# Substitutions in a nanobody against an Agitococcus HIT protein

The target was a histidine triad (HIT) family protein from Agitococcus. Its modelled binding site spanned helices, loops and a small part of a strand, mixing charged side chains, hydrophobic residues and exposed backbone.

Target sequence: MPTIFEKIIAGQAPCHKIAETNLALAFLDIRPLSKGHTLVIPKRHSLDLLAIEQHDLFAVMDLAQQVAKRQMTVLAADGITVWQHNRKAGGQDVFHFHTHVIPRWNGKKLNRPAPLATQQELAALAQLLQF

Starting nanobody: EVQLVESGGGLVQAGGSLRLSCAASGRTSSINAVGWFRQAPGKERTFVARILLAIEDTYYADSVKGRFTISRDNAKNTVYLQMNSLKPEDTAIYYCAARSLERVLSTYQYWGQGTQVTVSS

Predicted complex (target, then binder):
């Protein structure tokens, strides 16, 4: 079953890309918990951590590490939260493996609820963060 | 290397205002955030305010929120701290500090010498 992430990978839905490798794609979350909140996904569909093949998992986590380093340097983040949810009970809301990379700043809470970001905000952040 | 020089400190009566400046020189394109910290006599140095240079996001300690404003002038490589409604408890040495965008660190690597602010009652 195609998810919005399969459509983004196929170029059939827009996204604000941060980076792309052979096996993985990083793009901005449209409902960011913090400025620069990024999703990293495998290009091949895998449901969750239980299903993903090892080489796809390594590629996703390698790209997530690079995204986190860029958030630390470009956005002066004080820290990084990495989340990954599995199945409905684990909080998964899109059934395609995805890792959240969320920059954090001392004293600032996450946006909860996380409102929809404007296209202008996302475009500006992508321009700063892309690599 | 980045060099930071604070200026604008002095003696002011309670309720008054001062504007501190932090002039940066050297490899200024290599910094990603500037913060202000202060150290009162006999106390530890504490956070006051910071600005993230890429997105110009600001954040303030609760004790100064609404009274102090951090801003920058990109053309002059200078960050300002506008301090209004000053109180005697704002008396401290004020330091500016900067973080490097070339390092994956969450700490400030460059520090100025400090400028004295004294608020009399």
């Amino acid at each position: 079953m195609p998810t919005i992430f399969e459509k983004i990978i196929a170029g059939q839905a827009p996204c604000h890309k941060i980076a792309e490798t052979n096996l993985a794609l990083a793009f901005l979350d449209i409902r960011p918990l913090s400025k620069g909140h990024t999703l990293v996904i495998p290009k091949r569909h895998s449901l969750d951590l239980l299903a993903i093949e090892q080489h796809d998992l390594f590629a996703v986590m390698d790209l997530a590490q690079q995204v986190a380093k860029r958030q630390m340097t470009v956005l002066a983040a004080d820290g990084i939260t990495v989340w990954q949810h599995n199945r409905k009970a684990g909080g998964q809301d899109v059934f395609h493996f995805h890792t959240h990379v969320i920059p954090r700043w001392n004293g600032k809470k996450l946006n909860r609820p996380a409102p929809l970001a404007t296209q202008q905000e996302l475009a500006a952040l992508a321009q700063l963060l892309q690599f | 290397e980045v060099q930071l020089v604070e200026s604008g400190g002095g003696l002011v009566q309670a309720g008054g205002s001062l504007r501190l400046s932090c002039a940066a020189s050297g490899r200024t394109s290599s910094i990603n955030a500037v913060g202000w910290f202060r150290q009162a006599p006999g106390k530890e140095r504490t956070f006051v305010a910071r600005i993230l240079l890429a997105i110009e996001d600001t954040y303030y300690a609760d004790s100064v929120k609404g009274r102090f404003t951090i801003s920058r002038d990109n053309a002059k490589n200078t960050v300002y701290l506008q301090m209004n409604s000053l109180k005697p408890e704002d008396t401290a040495i004020y330091y500016c500090a900067a973080r490097s965008l070339e390092r994956v660190l969450s700490t400030y690597q460059y520090w100025g010498q400090g400028t004295q602010v004294t608020v009399s009652s």

Every structure and every effect on binding described here was computed from a predicted interface, and none was measured. Residues are numbered sequentially along each chain, without an antibody numbering scheme. Each step made one substitution in the baseline, meaning the best design so far, which at first was the starting nanobody.

## 1. Phenylalanine in place of Ile55

Ile55, in the nanobody's CDR2 loop, rested against target Lys35. Phenylalanine here was expected to reduce affinity sharply and was not kept. The variant could not be placed reliably on the target, so its contacts were unknown. The rigid aromatic ring may have been too bulky for the space.

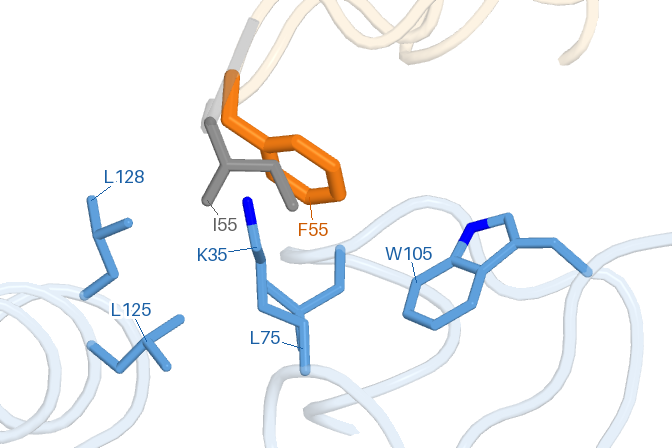
Phenylalanine (orange) in place of Ile55 (gray), with target Lys35, Leu75, Trp105, Leu125 and Leu128 in blue. Only one of the repeated predictions is pictured each time, with dashes for its possible hydrogen bonds; the text follows the consensus of the predictions, so the two can differ.

## 2. Lysine in place of Tyr59

Tyr59 of CDR2 lay against target Gly107 and Lys108 and hydrogen-bonded to the Gly107 backbone. With lysine, affinity was expected to be greatly reduced, and tyrosine stayed. No dependable binding arrangement emerged. Lysine probably gave up the ring's flat packing surface, and it may also have repelled target Lys108.

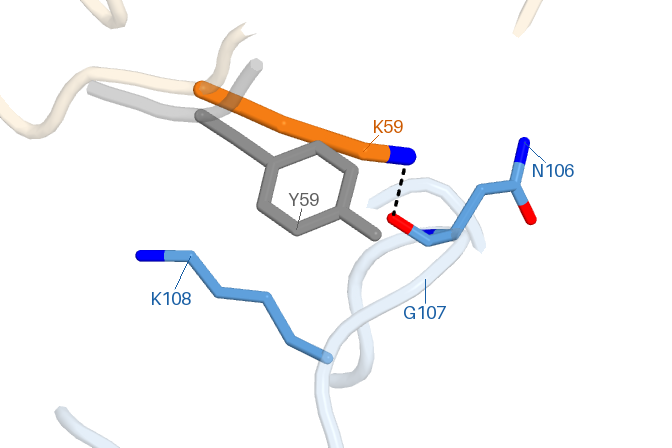
Lysine in place of Tyr59, beside target Asn106, Gly107 and Lys108.

## 3. Histidine in place of Ser106

In CDR3, Ser106 sat against target Asp78. A large reduction in affinity was expected from histidine, so the baseline stood. The nanobody's position became uncertain, perhaps because an imidazole ring needed more room than the small serine had occupied.

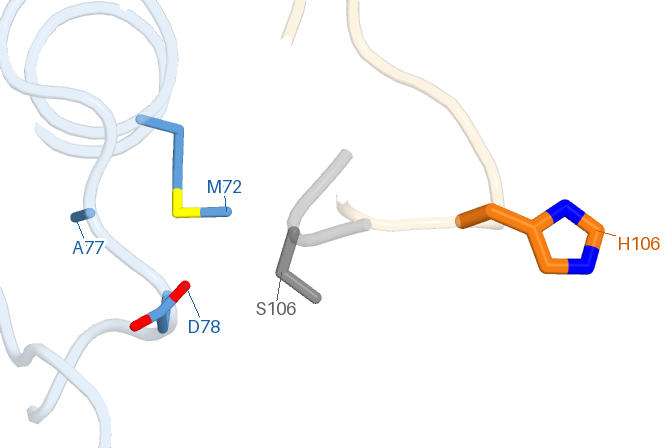
Histidine in place of Ser106, overlaid on the baseline's pose, with target Met72, Ala77 and Asp78.

## 4. Isoleucine in place of Leu52

Leu52 of CDR2 touched target Trp105. Its isomer isoleucine was expected to leave affinity about the same and was not adopted. Ile52 retained the Trp105 contact and also reached target Leu75 and Ala76, while nanobody Ala54 met target Leu128. These additions brought no evident benefit, suggesting that either aliphatic side chain covered the tryptophan adequately.

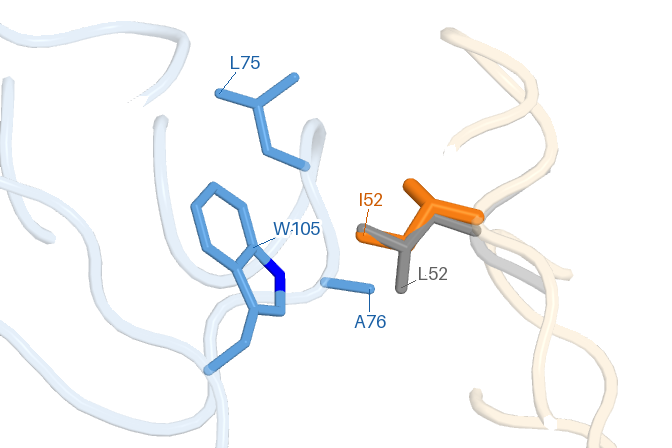
Isoleucine in place of Leu52, near target Leu75, Ala76 and Trp105.

## 5. Tyrosine in place of Asn32

Asn32 of CDR1 hydrogen-bonded to the backbone of target Thr73 and touched Ala76. Tyrosine was expected to reduce affinity severely and was discarded. The resulting complex was too uncertain to interpret. A short amide suits a close approach to backbone, and the much longer tyrosine probably could not reproduce that geometry.

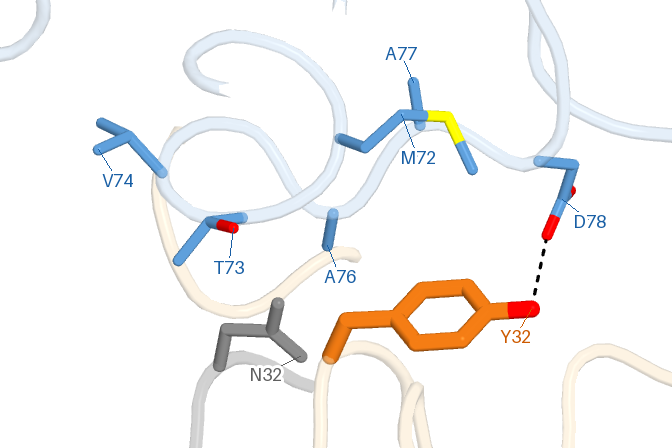
Tyrosine in place of Asn32, with target residues including Met72, Thr73 and Ala76.

## 6. Lysine in place of Arg103

Arg103 of CDR3 only grazed target Thr73. Essentially no change in affinity was expected with lysine, and the baseline kept arginine. Lys103 had equally little contact, so exchanging one long, positive side chain for another apparently left the interface undisturbed.

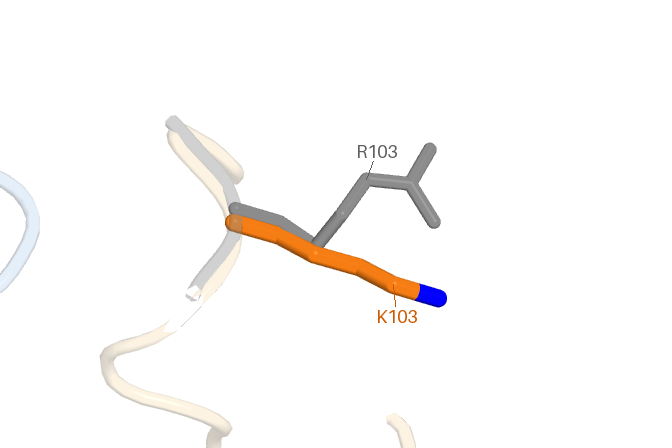
Lysine in place of Arg103, with no target residue near enough to be drawn.

## 7. Serine in place of Tyr59

This substitution kept a hydroxyl but removed the ring that lay on target Gly107 and Lys108. It was expected to reduce affinity greatly and was dropped. The variant had no reliable placement. Because neutral serine fared poorly, as lysine had, the loss of tyrosine's shape and hydrogen-bonding reach seemed a better explanation than charge alone.

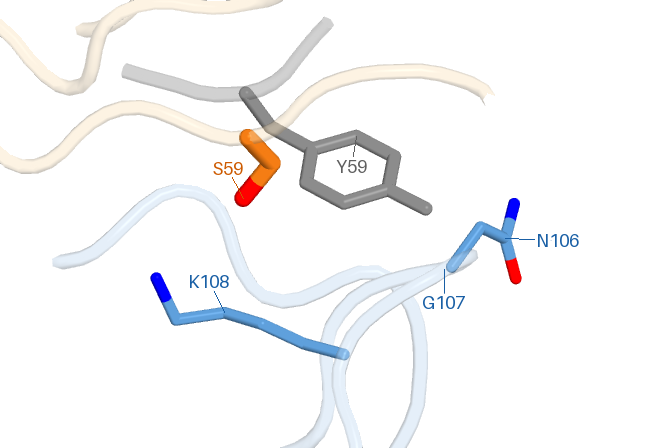
Serine in place of Tyr59, next to target Asn106, Gly107 and Lys108.

## 8. Asparagine in place of Ile55

Asparagine put a polar side chain of similar size where Ile55 met target Lys35. Affinity was expected to fall steeply, leaving the baseline unchanged. No trustworthy contacts could be read from the complex. Taken with phenylalanine, the result suggested that this position needed both hydrophobic character and moderate size.

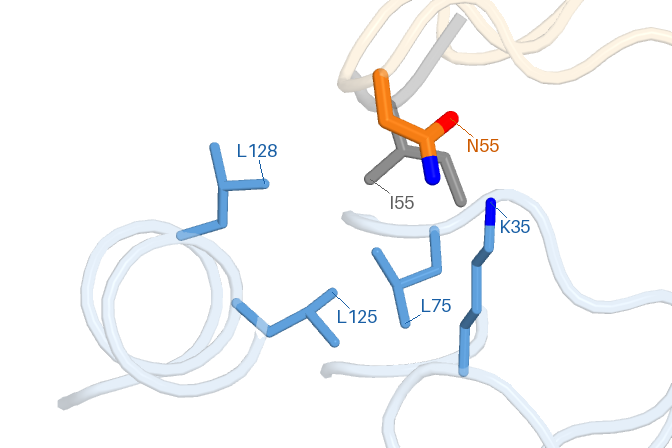
Asparagine in place of Ile55, overlaid on the baseline's pose, with target Lys35, Leu75, Leu125 and Leu128.

## 9. Arginine in place of Ser106

Arginine brought a positive charge to the spot where Ser106 touched target Asp78. The expected effect was a large reduction in affinity, and serine was retained. Although a salt bridge was chemically conceivable, the nanobody had no well-defined position on the target. As with histidine, lack of room was a plausible cause.

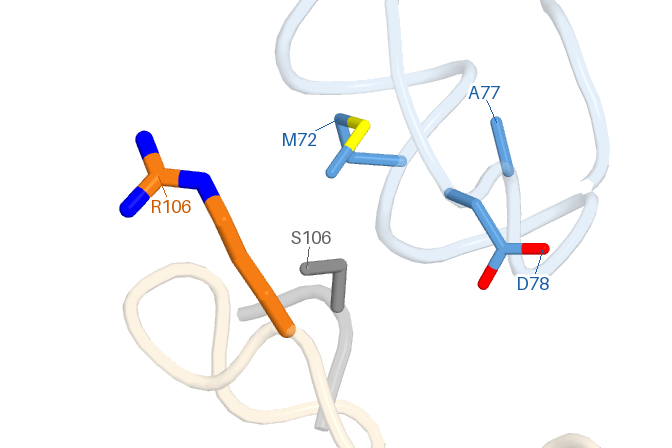
Arginine in place of Ser106, near target Met72, Ala77 and Asp78.

## 10. Glycine in place of Asp57

Asp57 of CDR2 formed salt bridges with target Lys35 and Lys108. Replacing it with glycine was expected to reduce affinity drastically, so aspartate remained. The binding geometry was left in doubt. Loss of the negative charge was a likely cause, although glycine could also have loosened the loop.

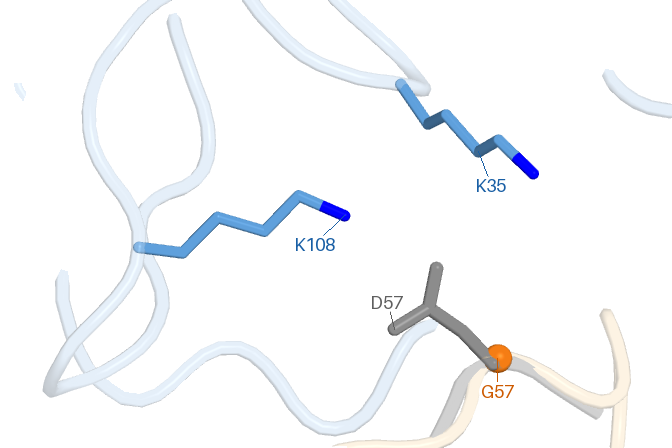
Glycine in place of Asp57, with target Lys35 and Lys108.

## 11. Threonine in place of Asp57

Threonine offered a neutral, branched side chain where Asp57 paired with the target lysines. Much reduced affinity was expected, and the substitution was set aside. Again the complex was unreliable. Threonine lacks glycine's flexibility, which pointed toward the missing carboxylate as the shared problem.

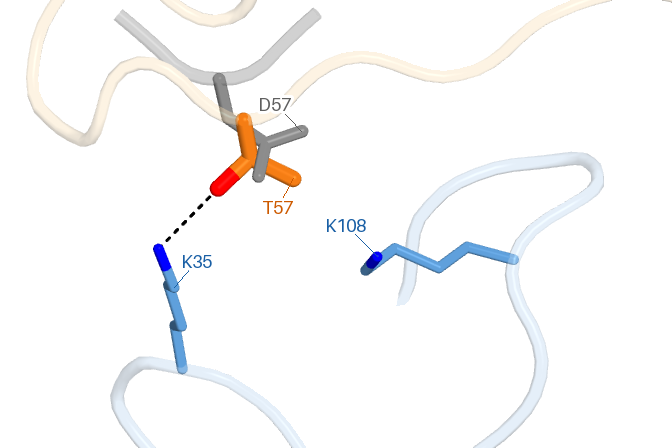
Threonine in place of Asp57, beside target Lys35 and Lys108.

## 12. Serine in place of Asp57

Serine presented a small hydroxyl side chain where the aspartate met target Lys35 and Lys108. It too was expected to reduce affinity sharply, and the starting nanobody remained the baseline. No credible arrangement was found. All three neutral replacements had fared alike, suggesting that this positive patch called for a negative partner and that polarity alone was insufficient.

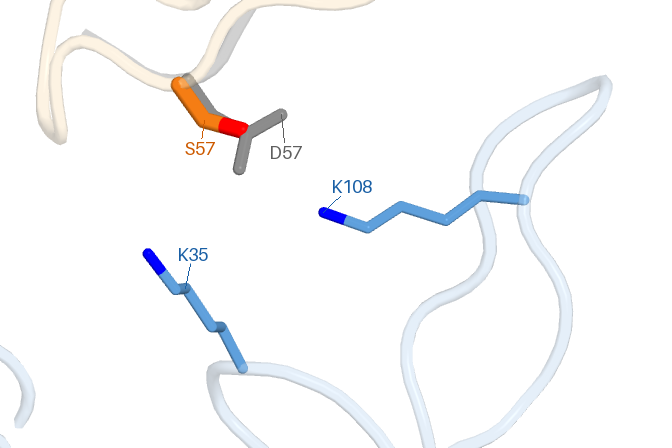
Serine in place of Asp57, near target Lys35 and Lys108.

## 13. Glycine in place of Arg103

Glycine removed the side chain of Arg103, which had only brushed target Thr73. This was expected to reduce affinity, though less severely than the earlier losses, and was not carried forward.

Gly103 remained marginal to the interface, but nanobody Val104 lost its contact with target Lys69. Meanwhile, nanobody Ile55 and Leu101 gained contacts with target Leu75 and Thr73, respectively. Glycine may have made CDR3 more flexible and unsettled the neighbouring valine, at a cost the new contacts did not repay.

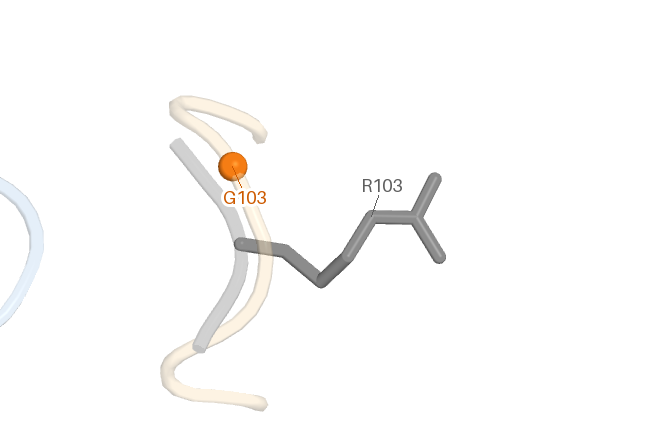
Glycine in place of Arg103, with no target residue close enough to appear.

## 14. Arginine in place of Leu101

Leu101 of CDR3 made only glancing contact with target Thr73. Arginine here was expected to enhance affinity greatly, and the variant became the baseline.

Arg101 packed against Thr73, and in CDR2, Ala54 came into contact with target Leu128. A long side chain with a polar tip may have suited the threonine and its surroundings better than leucine did. The contacts explained the size of the gain only partly: no new salt bridge appeared, and the Ala54 contact had also arisen in step 4 without benefit.

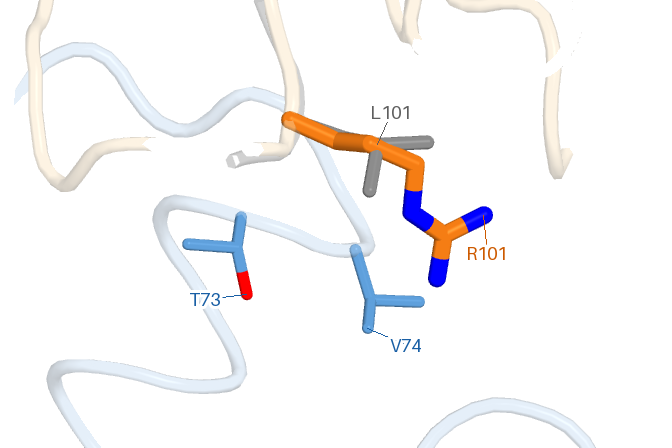
Arginine in place of Leu101, with target Thr73 and Val74.

## 15. Leucine in place of Ile55

In the baseline carrying Arg101, Ile55 still rested on target Lys35. Enhanced affinity was expected from leucine, which was carried forward alongside Arg101.

Leu55 kept the Lys35 contact and also packed against target Leu75 and Trp105. Moving the branch farther from the backbone probably fitted this hydrophobic patch better, without phenylalanine's bulk or asparagine's polarity. Nanobody Asp57 lost its salt bridge to Lys35 but kept the one to Lys108, so the Lys35 pairing appeared dispensable in this setting.

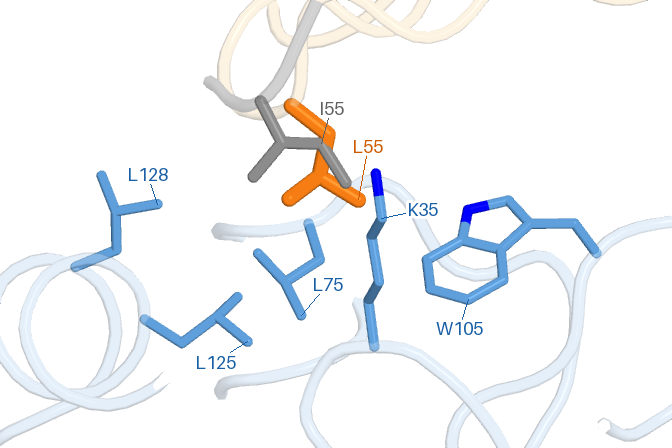
Leucine in place of Ile55, among target Lys35, Leu75, Trp105, Leu125 and Leu128.

## 16. Threonine in place of Arg103

With Arg101 and Leu55 present, Arg103 still only skimmed target Thr73. Threonine was expected to enhance affinity and joined the baseline.

Thr103 hardly touched the target either, so direct contacts did not explain the gain. Its branched side chain might have restrained CDR3, consistent with lysine changing little and glycine doing harm. Those substitutions had been made before Arg101 and Leu55 were present, however, which limited the comparison.

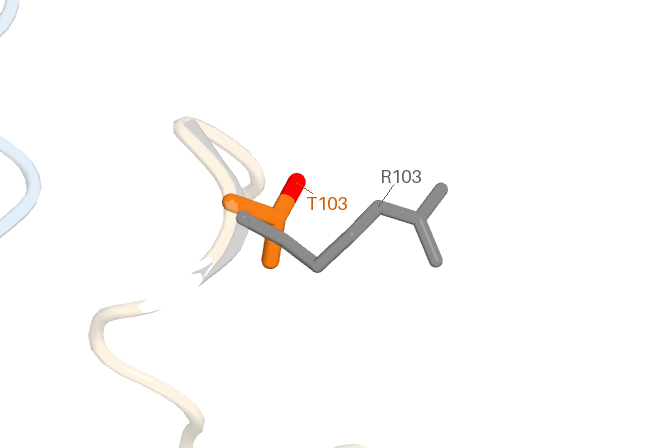
Threonine in place of Arg103, with no target residue within drawing distance.

## The final design

The best design overall had leucine in place of Ile55, arginine in place of Leu101 and threonine in place of Arg103. Together these substitutions were expected to enhance affinity greatly over the starting nanobody, and the interface was predicted with confidence.

Final nanobody: EVQLVESGGGLVQAGGSLRLSCAASGRTSSINAVGWFRQAPGKERTFVARILLALEDTYYADSVKGRFTISRDNAKNTVYLQMNSLKPEDTAIYYCAARSRETVLSTYQYWGQGTQVTVSS

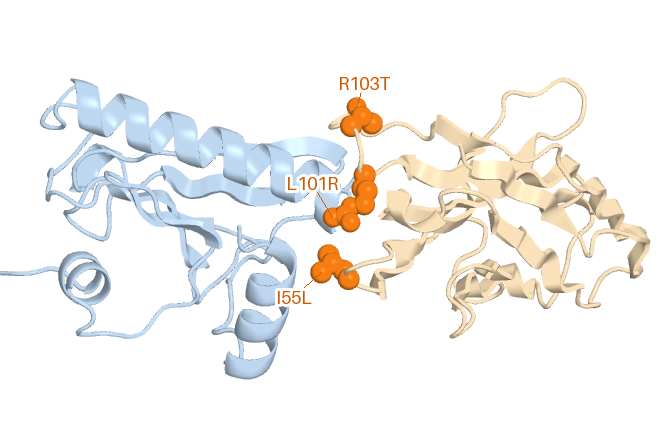
The whole final complex, with the target in pale blue, the nanobody in pale orange and the side chains that differ from the start as orange spheres.

## What this target wants from a binder

In CDR2, the predictions favored medium-sized aliphatic side chains against the target's hydrophobic patch. Leucine did best at position 55, touching target Lys35, Leu75 and Trp105, while leucine or isoleucine served at position 52. They also favored a negative Asp57 paired with target Lys108, and an aromatic Tyr59 lying on target Gly107 and Lys108. That tyrosine's backbone hydrogen bond was absent from the final model, suggesting that its packing mattered more.

Along the target stretch from Met72 to Asp78, the predictions favored compact Asn32 for backbone hydrogen bonds, small Ser106 beside Asp78, and arginine at position 101 against Thr73. Threonine was preferred at the peripheral position 103. Nanobody Arg99 bonded to the target backbone and formed a salt bridge with Asp78, and Val104 rested on target Lys69 and Met72, although neither position was varied.

The predictions argued against phenylalanine or asparagine at nanobody position 55, neutral replacements for Asp57, removal of the Tyr59 ring, bulky side chains at positions 32 and 106, and glycine at position 103.